An arginine at the start of a helix marks this site on a winged helix-turn-helix transcriptional regulator from Nakamurella, here the target of an antibody Fv. All structures and changes in binding are computed, not measured.

Target sequence: MRGPMLAKIGRALTRDSGLSLPDYEVLVALSESDEGVVHVQDLLRSTDWEASRMSHHLSRMQTRGLVLRRPCPSDGRSSEVVLTRAGRTAIEQAAPRHVRAVRAEFIDLLSDEQLRVLGEIDQVIVEHLGDAAQLSGDCGTAEPGPDAR

Starting Fv: VH: DVQLQESGPSLVKPSQTLSLTCSVTGDPPNSDQLSWIRKFPGNRLEYMGFVYFNFIIVYNPSLKSRISITRDTSKNQYYLDLNSVTTEDTATYYCANNNDQYWGQGTLVTVSA VL: DIVLTQSPATLSVTPGNSVSLSCRASQSRSYNLHWYQQKSHESPRLLIKYASVLQSGIPSRFSGSGSGTDFTLSINSVETEDFGMYFCQQDQSHSVTFGGGTKLEIK

Here is the predicted structure of the unmutated complex.
Amino acid sequence: MRGPMLAKIGRALTRDSGLSLPDYEVLVALSESDEGVVHVQDLLRSTDWEASRMSHHLSRMQTRGLVLRRPCPSDGRSSEVVLTRAGRTAIEQAAPRHVRAVRAEFIDLLSDEQLRVLGEIDQVIVEHLGDAAQLSGDCGTAEPGPDAR
Amino acid sequence: DVQLQESGPSLVKPSQTLSLTCSVTGDPPNSDQLSWIRKFPGNRLEYMGFVYFNFIIVYNPSLKSRISITRDTSKNQYYLDLNSVTTEDTATYYCANNNDQYWGQGTLVTVSA
Amino acid sequence: DIVLTQSPATLSVTPGNSVSLSCRASQSRSYNLHWYQQKSHESPRLLIKYASVLQSGIPSRFSGSGSGTDFTLSINSVETEDFGMYFCQQDQSHSVTFGGGTKLEIK
């Protein structure tokens, strides 16, 4: 179910904007900063991606001119990601169409009750994953966390 | 190592359409963007427009009523049309790629009766 | 409309001395400010992106700084090949404009 829907939405996004779904996710996270500049650690947190995946994907996006990595001015050991003019153009043009596609292929197919139940299911799963994520801290891969909300 | 080359007429009469071509060659990554910029006598630069991907286009609002930028992906060429030119459109016209990192050599277009 | 005001309009310098070129934006540009050099009969050459990112192949005597509304291009120990025009450019939010330029010339 999810695979065919995501593939259809992804094909539409690529056709309409030249972006992959991973490209879109990164660009949205960057565009939420008013300055268009985000620390890589904040980008990892907002996307919930693994650091090596993010680093590899940012390199590919930078080669395409959508982003630029630079050393953080206040901390030379960390990196910032800058949203370029091409990247901002891509996300600003893509976002309205992508939202419509997600609505048409998913949200608009569901009744209000089905959406409510899906939200309840998601809340249960997120609560469970929140416990595991809290235990994963800085150094660990451990599942259980102290944050049980 | 990207190479861009502008081509087209060097002389255009007032009220006509100025038509230029930017040919992109070399080893760009799949560059999805191109800009048109012009330089007037007196060293003033003006950004004219930007195309991203095949059909996402942003124009300078001051030119929006007269400008058209298009792309032929099969030839890796970009086209600039500027309608209803006047002598004030006399300038050196450049194309630039990859967020204005790579520039063509420029082509001088004179608008004169 | 975003206006970029470059000063001075002309800067005369003896080779070996250092200079600073100013670009002031009419509104905050964060880091969306870039610097170009253009010598006679050449195309513009990108020097600095995003206020401070030195581009590949540009000598280390060039540097950029600033944020918000005030930006500076610095050239340590100017060389004879550095004379020419210098432009700043902003490109935040699809608004793309250039400054009026600073001419760097031999004193």
């Amino acid at each position: 179910m999810r695979g065919p829907m995501l593939a259809k939405i992804g094909r539409a996004l690529t056709r309409d904007s030249g972006l992959s779904l991973p490209d879109y996710e990164v660009l949205v996270a960057l565009s939420e900063s008013d300055e268009g500049v985000v620390h890589v650690q904040d980008l990892l947190r907002s996307t919930d991606w693994e650091a090596s995946r993010m680093s590899h994907h940012l390199s590919r996006m930078q080669t395409r001119g959508l982003v630029l990595r630079r050393p953080c001015p206040s901390d030379g050991r960390s990196s910032e990601v800058v949203l370029t003019r091409a990247g901002r153009t891509a996300i600003e043009q893509a976002a309205p169409r992508h939202v419509r596609a997600v609505r048409a292929e998913f949200i608009d197919l569901l009744s209000d009750e089905q959406l409510r139940v899906l939200g309840e299911i998601d809340q249960v799963i997120v609560e469970h994953l929140g416990d595991a994520a809290q235990l994963s801290g800085d150094c660990g891969t451990a599942e259980p966390g102290p944050d049980a909300r | 190592d990207v190479q861009l080359q502008e081509s087209g007429p060097s002389l255009v009469k007032p009220s006509q359409t100025l038509s230029l071509t930017c040919s992109v060659t070399g080893d760009p990554p799949n560059s999805d963007q191109l800009s048109w910029i012009r330089k007037f006598p007196g060293n003033r630069l003006e950004y004219m427009g930007f195309v991203y991907f095949n059909f996402i286009i942003v124009y300078n609002p001051s030119l929006k009523s007269r400008i058209s930028i298009t792309r032929d992906t099969s030839k890796n060429q970009y086209y600039l049309d500027l309608n209803s030119v006047t002598t004030e459109d006399t300038a050196t016209y450049y194309c630039a790629n990859n967020n204005d990192q790579y520039w063509g050599q420029g082509t001088l277009v004179t608008v004169s009766a | 409309d975003i206006v970029l005001t470059q000063s001075p309009a002309t800067l005369s310098v003896t080779p070996g001395n250092s200079v600073s070129l100013s670009c002031r934006a009419s509104q905050s540009r964060s880091y969306n400010l870039h610097w170009y050099q253009q010598k006679s009969h050449e195309s513009p050459r990108l020097l600095i992106k995003y206020a401070s990112v030195l581009q590949s192949g540009i000598p280390s005597r060039f540097s950029g700084s600033g944020s918000g509304t005030d930006f500076t291009l610095s050239i340590n120990s100017v060389e004879t090949e550095d004379f020419g025009m210098y432009f700043c450019q902003q490109d935040q939010s699809h608004s793309v404009t250039f400054g009026g330029g600073t001419k760097l010339e031999i004193k």

Numbering is sequential along each chain; H: and L: mark heavy- and light-chain residues, and target residues have no prefix. Initially that arginine, Arg85, forms salt bridges with H:Asp100 and L:Asp91. CDR-H2 lies over Asp16 to Gly18 and the helix following Arg85, while CDR-L1 and CDR-L2 cover the strands bearing Val37, Leu68, Arg70 and Val82. Each design derives from, and is compared with, the parent, the best design so far.

The design combining H:proline 28 to serine, H:glutamine 33 to glutamate, H:isoleucine 56 to serine and L:tyrosine 31 to leucine is severely impaired in predicted binding. In the parent, H:Ile56 rests against Gln93 and L:Tyr31 against Val37 and Arg70, while the other two make little or no contact. The variant cannot be placed reliably, so the cause remains unresolved.

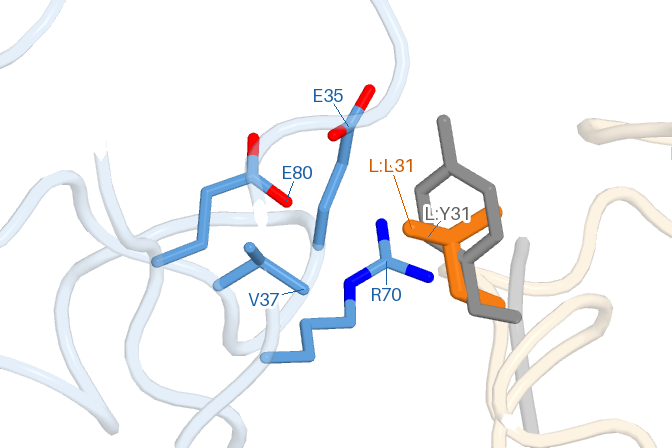
L:tyrosine 31 to leucine, with the old side chain gray, the new one orange, and target residues Glu35, Val37, Arg70 and Glu80 blue. Only one of the repeated predictions is pictured each time, with dashes for its possible hydrogen bonds; the text counts only contacts that most of the models share.

The binder carrying H:asparagine 54 to serine is predicted to underperform the parent. This CDR-H2 asparagine has no stable target contact and the variant's pose is uncertain, so contacts offer no explanation.

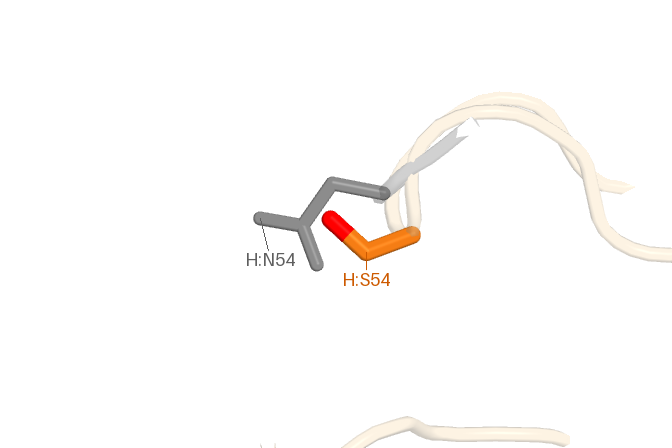
H:asparagine 54 to serine, overlaid on the parent's pose, with no target residue near enough to draw.

Per the model, L:glutamine 55 to aspartate probably enhances recognition of the target. Neither side chain engages the target from this CDR-L2 position. Framework residue H:Tyr47 gains a hydrogen bond to Arg85, so the benefit may be indirect. The substitution is retained.

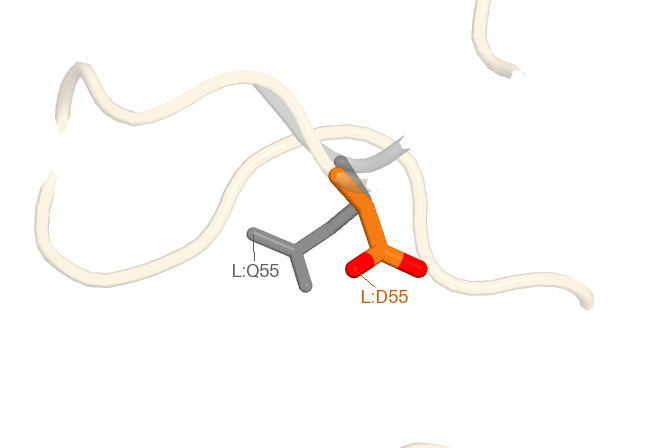
L:glutamine 55 to aspartate, with no target residue within drawing range.

With H:serine 31 to isoleucine, L:tyrosine 31 to phenylalanine, L:serine 93 to threonine and L:serine 95 to histidine, computed affinity comes out behind the parent's. H:Ile31 now meets Gly65 and L:Phe31 adds Val82, but L:Thr93 and L:His95 hold no contact, and H:Ser35 loses a hydrogen bond to Arg85. That loss may outweigh the added packing, though no substitution is isolated.

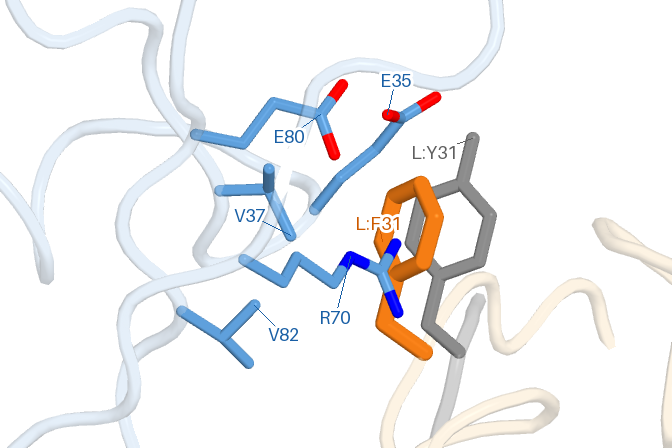
L:tyrosine 31 to phenylalanine beside Val37, Arg70 and Val82.

For modelled binding, L:asparagine 32 to tyrosine is beneficial. The CDR-L1 asparagine only grazes Leu83, whereas tyrosine lies against Gly36, Val82 and Leu83 and hydrogen-bonds to the backbones of Gly36 and Leu83. The ring appears to fill a gap while bringing its hydroxyl to exposed main chain. L:Ser30 also gains a bond to the Glu35 backbone, although L:Tyr31 leaves Val37. This design becomes the parent.

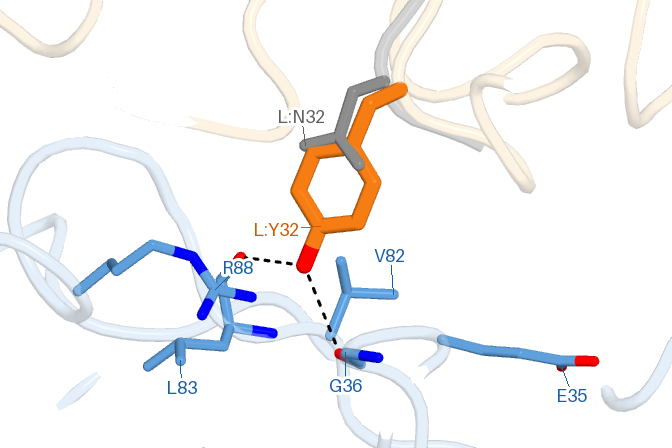
L:asparagine 32 to tyrosine beside Gly36, Val82 and Leu83.

The design with H:isoleucine 56 to tryptophan, L:serine 52 to tyrosine, L:glutamine 92 to tyrosine and L:serine 93 to asparagine is improved in predicted binding. Where serine scarcely reached Arg70, L:Tyr52 packs against Arg70 and Pro73 and hydrogen-bonds to Arg70 and the Pro71 backbone. In CDR-L3, L:Tyr92 trades a backbone-mediated bond with Arg88 for one to the Asp34 backbone, and L:Asn93 takes up Arg88. Neither H:Ile56, by now, nor H:Trp56 holds a contact, and L:Tyr50 leaves Thr84. The wider light-chain footprint plausibly explains the gain, but credit cannot be divided. All four are carried forward.

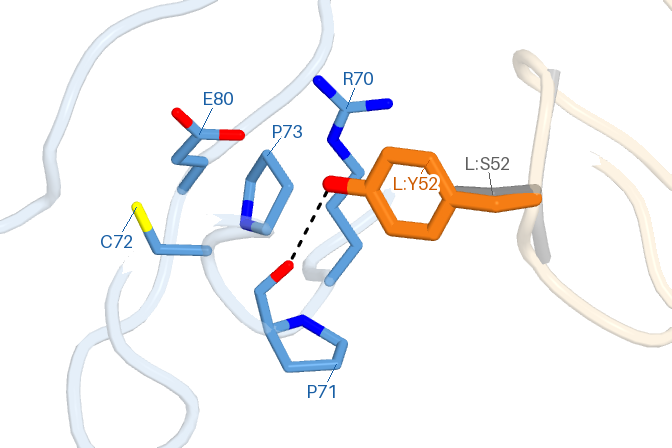
L:serine 52 to tyrosine beside Arg70, Pro71 and Pro73.

The binder carrying H:tyrosine 52 to phenylalanine, H:isoleucine 57 to tryptophan, L:tyrosine 32 to threonine and L:tyrosine 50 to leucine is predicted to fall far short of the parent. L:Thr32 loses both bonds to the target backbone, H:Phe52 gives up Thr89, and H:Phe53 leaves Asp16 and Ser17. H:Trp57 remains peripheral, while L:Leu50 preserves the tyrosine's contacts. The short L:Thr32 is a likely contributor, though not separable here.

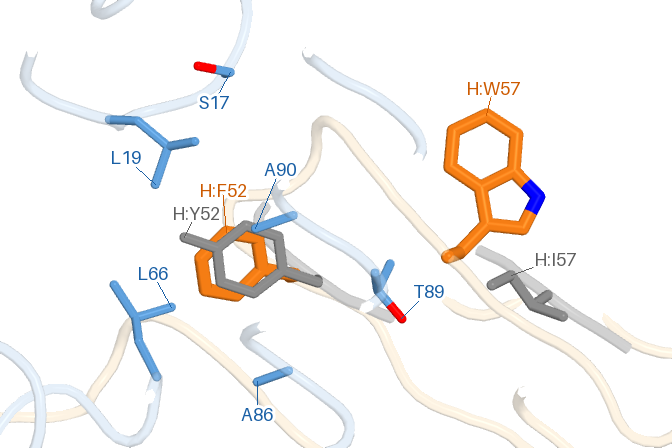
H:tyrosine 52 to phenylalanine and H:isoleucine 57 to tryptophan near Leu66, Ala86, Thr89 and Ala90.

By the model's account, combining H:asparagine 30 to threonine, H:glutamine 33 to isoleucine, H:asparagine 99 to tryptophan and L:tyrosine 32 to asparagine probably impairs recognition greatly. The first two replace only glancing contacts. In CDR-H3, H:Trp99 leans on Gly65 without the asparagine's bonds to the Gly65 and Ala86 backbones, and L:Asn32 loses the target. The pose shifts, perhaps because two backbone anchors disappear together.

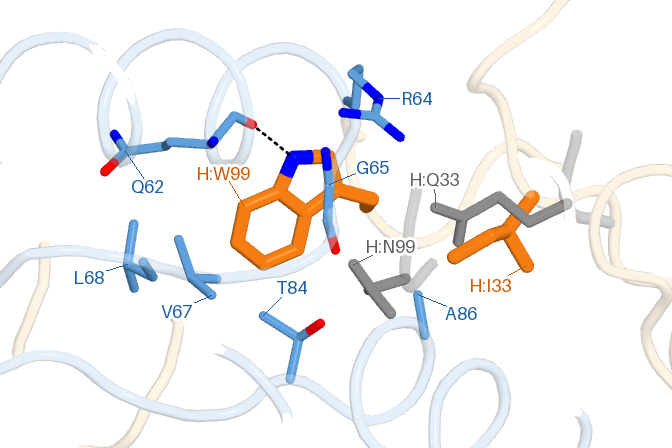
H:asparagine 99 to tryptophan and H:glutamine 33 to isoleucine near Arg64, Gly65 and Ala86.

With L:tyrosine 31 to alanine, predicted affinity comes out about even, and the parent stands. Packing against Arg70 dwindles to a light touch, while L:Tyr52 gains packing with Pro71 and a hydrogen bond to Glu80. The L:Tyr31 ring seems dispensable, possibly through this compensation.

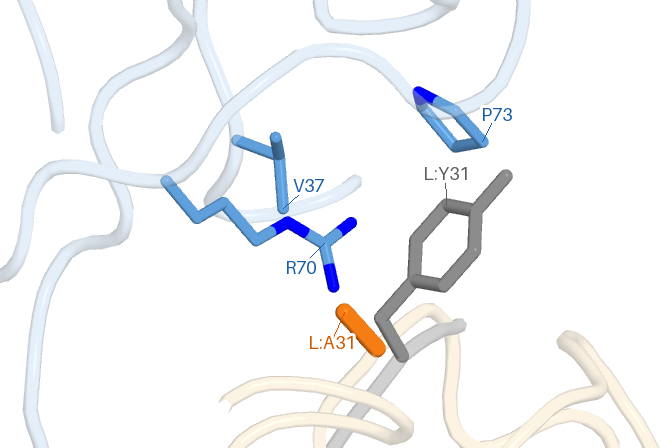
L:tyrosine 31 to alanine beside Val37, Arg70 and Pro73.

As far as computed binding goes, L:tyrosine 50 to asparagine is detrimental. Asparagine keeps Leu68 and the backbone hydrogen bond with Arg70 but misses Val82, and CDR-L1 loosens at Glu35 and Gly36. A small polar side chain probably covers this hydrophobic strand surface poorly.

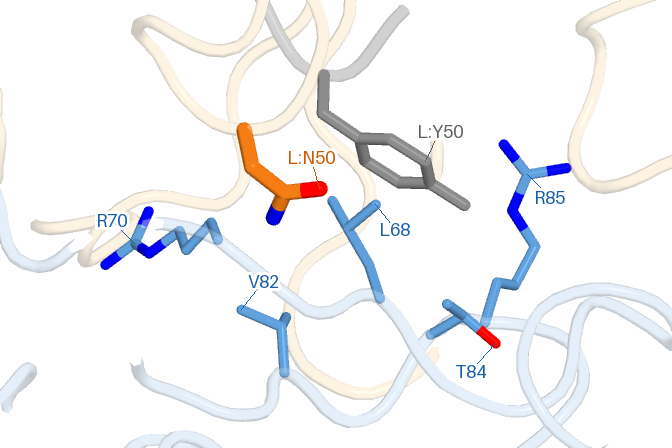
L:tyrosine 50 to asparagine beside Leu68, Arg70 and Val82.

The L:tyrosine 32 to isoleucine design is strongly impaired in predicted binding. Isoleucine merely brushes Glu35 and Leu83, forfeiting the ring's packing and both hydrogen bonds. L:Ser30 and L:Asn93 also lose their bonds to Glu35 and Arg88. This single substitution suggests that hydrophobicity cannot replace tyrosine's reach and polar tip.

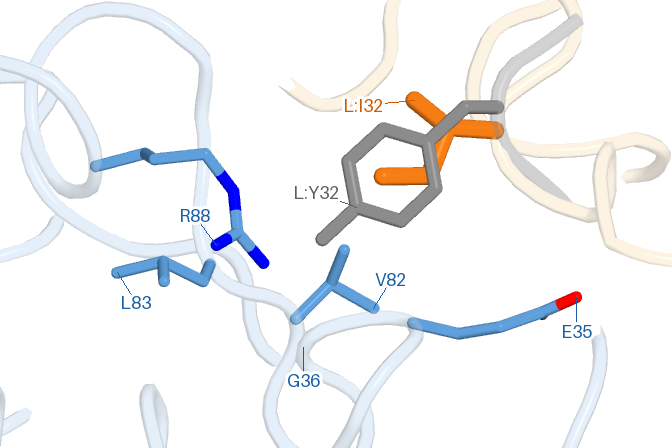
L:tyrosine 32 to isoleucine beside Glu35, Gly36, Val82 and Leu83.

The binder carrying H:phenylalanine 53 to leucine, H:phenylalanine 55 to methionine, L:tyrosine 31 to arginine and L:valine 96 to isoleucine is expected to bind less well than the parent. H:Leu53 surrenders most of the packing along Asp16 to Gly18, although H:Met55 reaches Asp16 and Ser17. L:Arg31 forms salt bridges with Glu35 and Glu80 but sits near the like-charged Arg70, and L:Ile96 still meets Arg85. Lost aromatic packing and repulsion may both contribute.

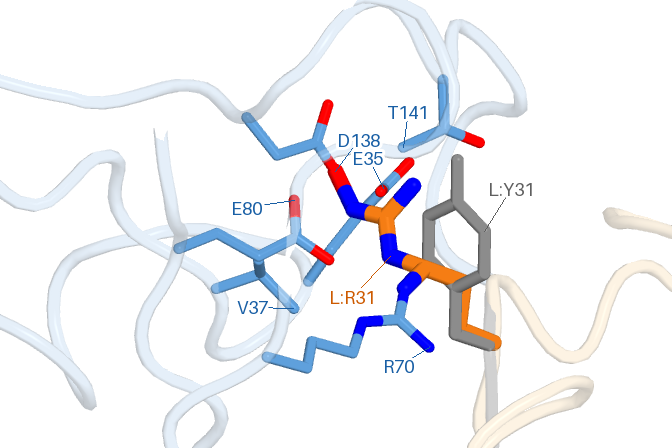
L:tyrosine 31 to arginine near Glu35, Arg70 and Glu80, with the parent overlaid on the new pose.

Per the model, combining H:phenylalanine 50 to tyrosine, H:tyrosine 52 to histidine, H:phenylalanine 55 to serine and L:tyrosine 32 to asparagine probably weakens recognition sharply. H:Tyr50 retains only Arg85 and H:His52 only Thr89, relinquishing Leu66, Ala86 and Ala90. H:Ser55 and L:Asn32 make no lasting contact, and the pose moves. Packing losses on both chains are the likely cause.

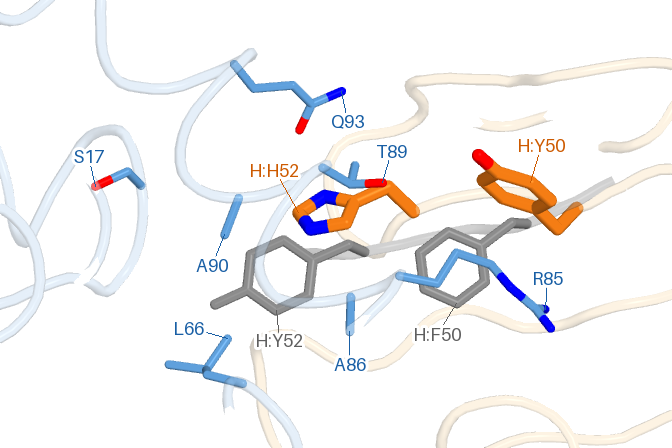
H:tyrosine 52 to histidine and H:phenylalanine 50 to tyrosine near Leu66, Arg85, Ala86 and Thr89.

With H:phenylalanine 55 to methionine alone, computed affinity comes out roughly level, and the parent is kept. The contact with Gln93 disappears, suggesting that it contributes little.

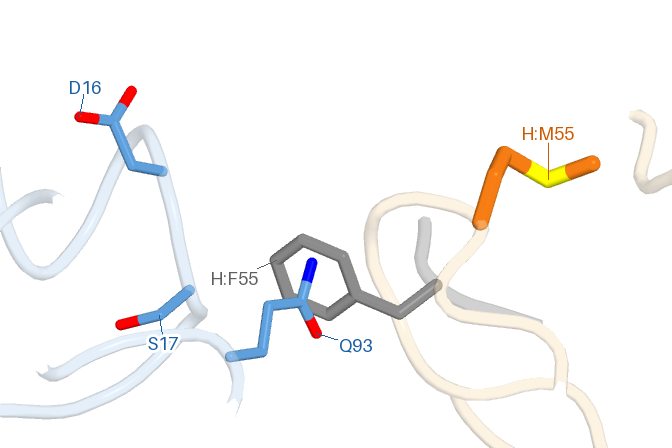
H:phenylalanine 55 to methionine near Asp16, Ser17 and Gln93.

For predicted binding, H:aspartate 100 to glycine is detrimental. One salt bridge to Arg85 vanishes, and neighbouring H:Asn99 loses its bonds to Gly65 and Ala86. New contacts from H:Gln33 and H:Trp56 apparently fail to compensate. Beyond removing a charge, glycine may loosen CDR-H3.

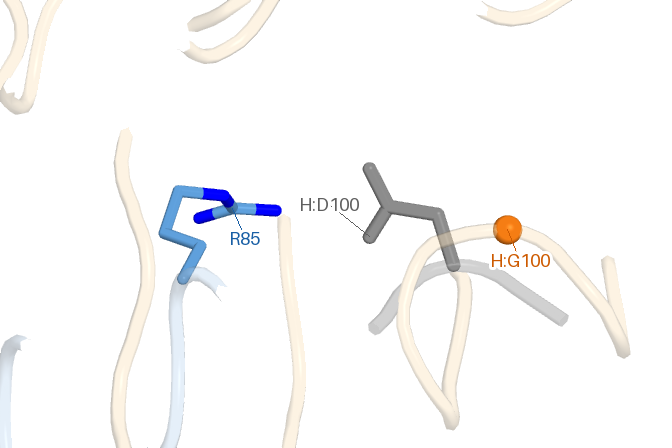
H:aspartate 100 to glycine beside Arg85.

The L:aspartate 91 to glycine design is severely impaired in modelled binding. The CDR-L3 aspartate both packs against Arg85 and pairs with its charge, whereas glycine hardly reaches it. L:Asn93 also releases Arg88. This double role may explain why removing L:Asp91 costs more than removing H:Asp100.

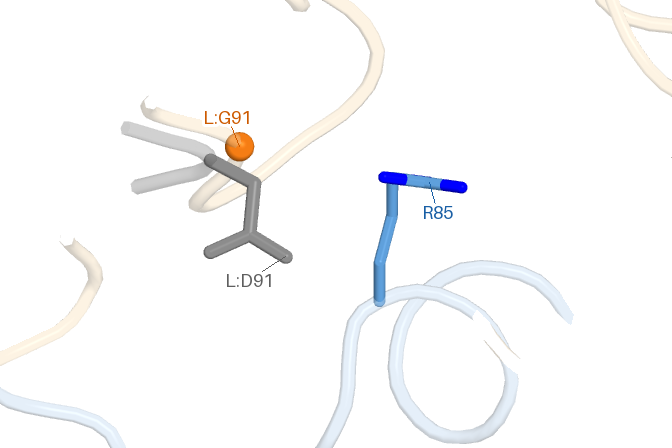
L:aspartate 91 to glycine beside Arg85.

The best design overall carries H:Trp56, L:Tyr32, L:Tyr52, L:Asp55, L:Tyr92 and L:Asn93. It is predicted to bind far better than the starting Fv, through a confidently modelled interface.

Final Fv: VH: DVQLQESGPSLVKPSQTLSLTCSVTGDPPNSDQLSWIRKFPGNRLEYMGFVYFNFWIVYNPSLKSRISITRDTSKNQYYLDLNSVTTEDTATYYCANNNDQYWGQGTLVTVSA VL: DIVLTQSPATLSVTPGNSVSLSCRASQSRSYYLHWYQQKSHESPRLLIKYAYVLDSGIPSRFSGSGSGTDFTLSINSVETEDFGMYFCQQDYNHSVTFGGGTKLEIK

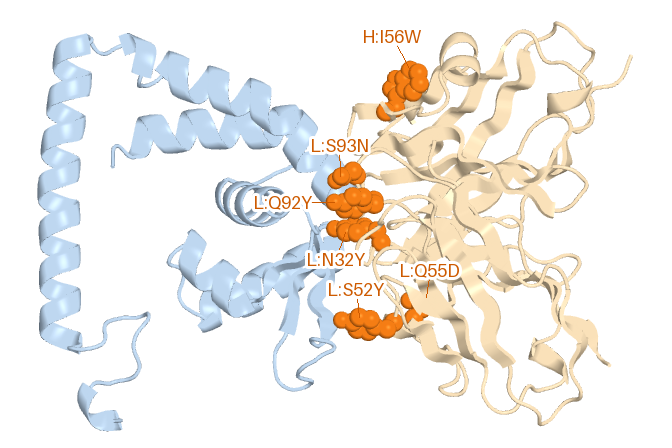
The final complex, with the target pale blue, the binder pale orange and side chains that differ from the start as orange spheres.

The predictions favor a binder that holds Arg85 between two carboxylates, L:Asp91 and H:Asp100, and reaches the Gly36 and Leu83 backbones with L:Tyr32. They also favor a large side chain such as L:Tyr50 over Leu68 and Val82. Evidence from combined substitutions is less specific, but supports aromatic packing by H:Phe50, H:Tyr52 and H:Phe53 and hydrogen bonding by H:Asn99, L:Tyr52, L:Tyr92 and L:Asn93. L:Asp55 helps without a direct contact, while L:Tyr31 tolerates alanine and H:Phe55 methionine. The predictions disfavor removing either partner of Arg85, replacing L:Tyr32 with a shorter side chain, or making L:Tyr50 small and polar, and they suggest that new peripheral contacts seldom repay the loss of a central one.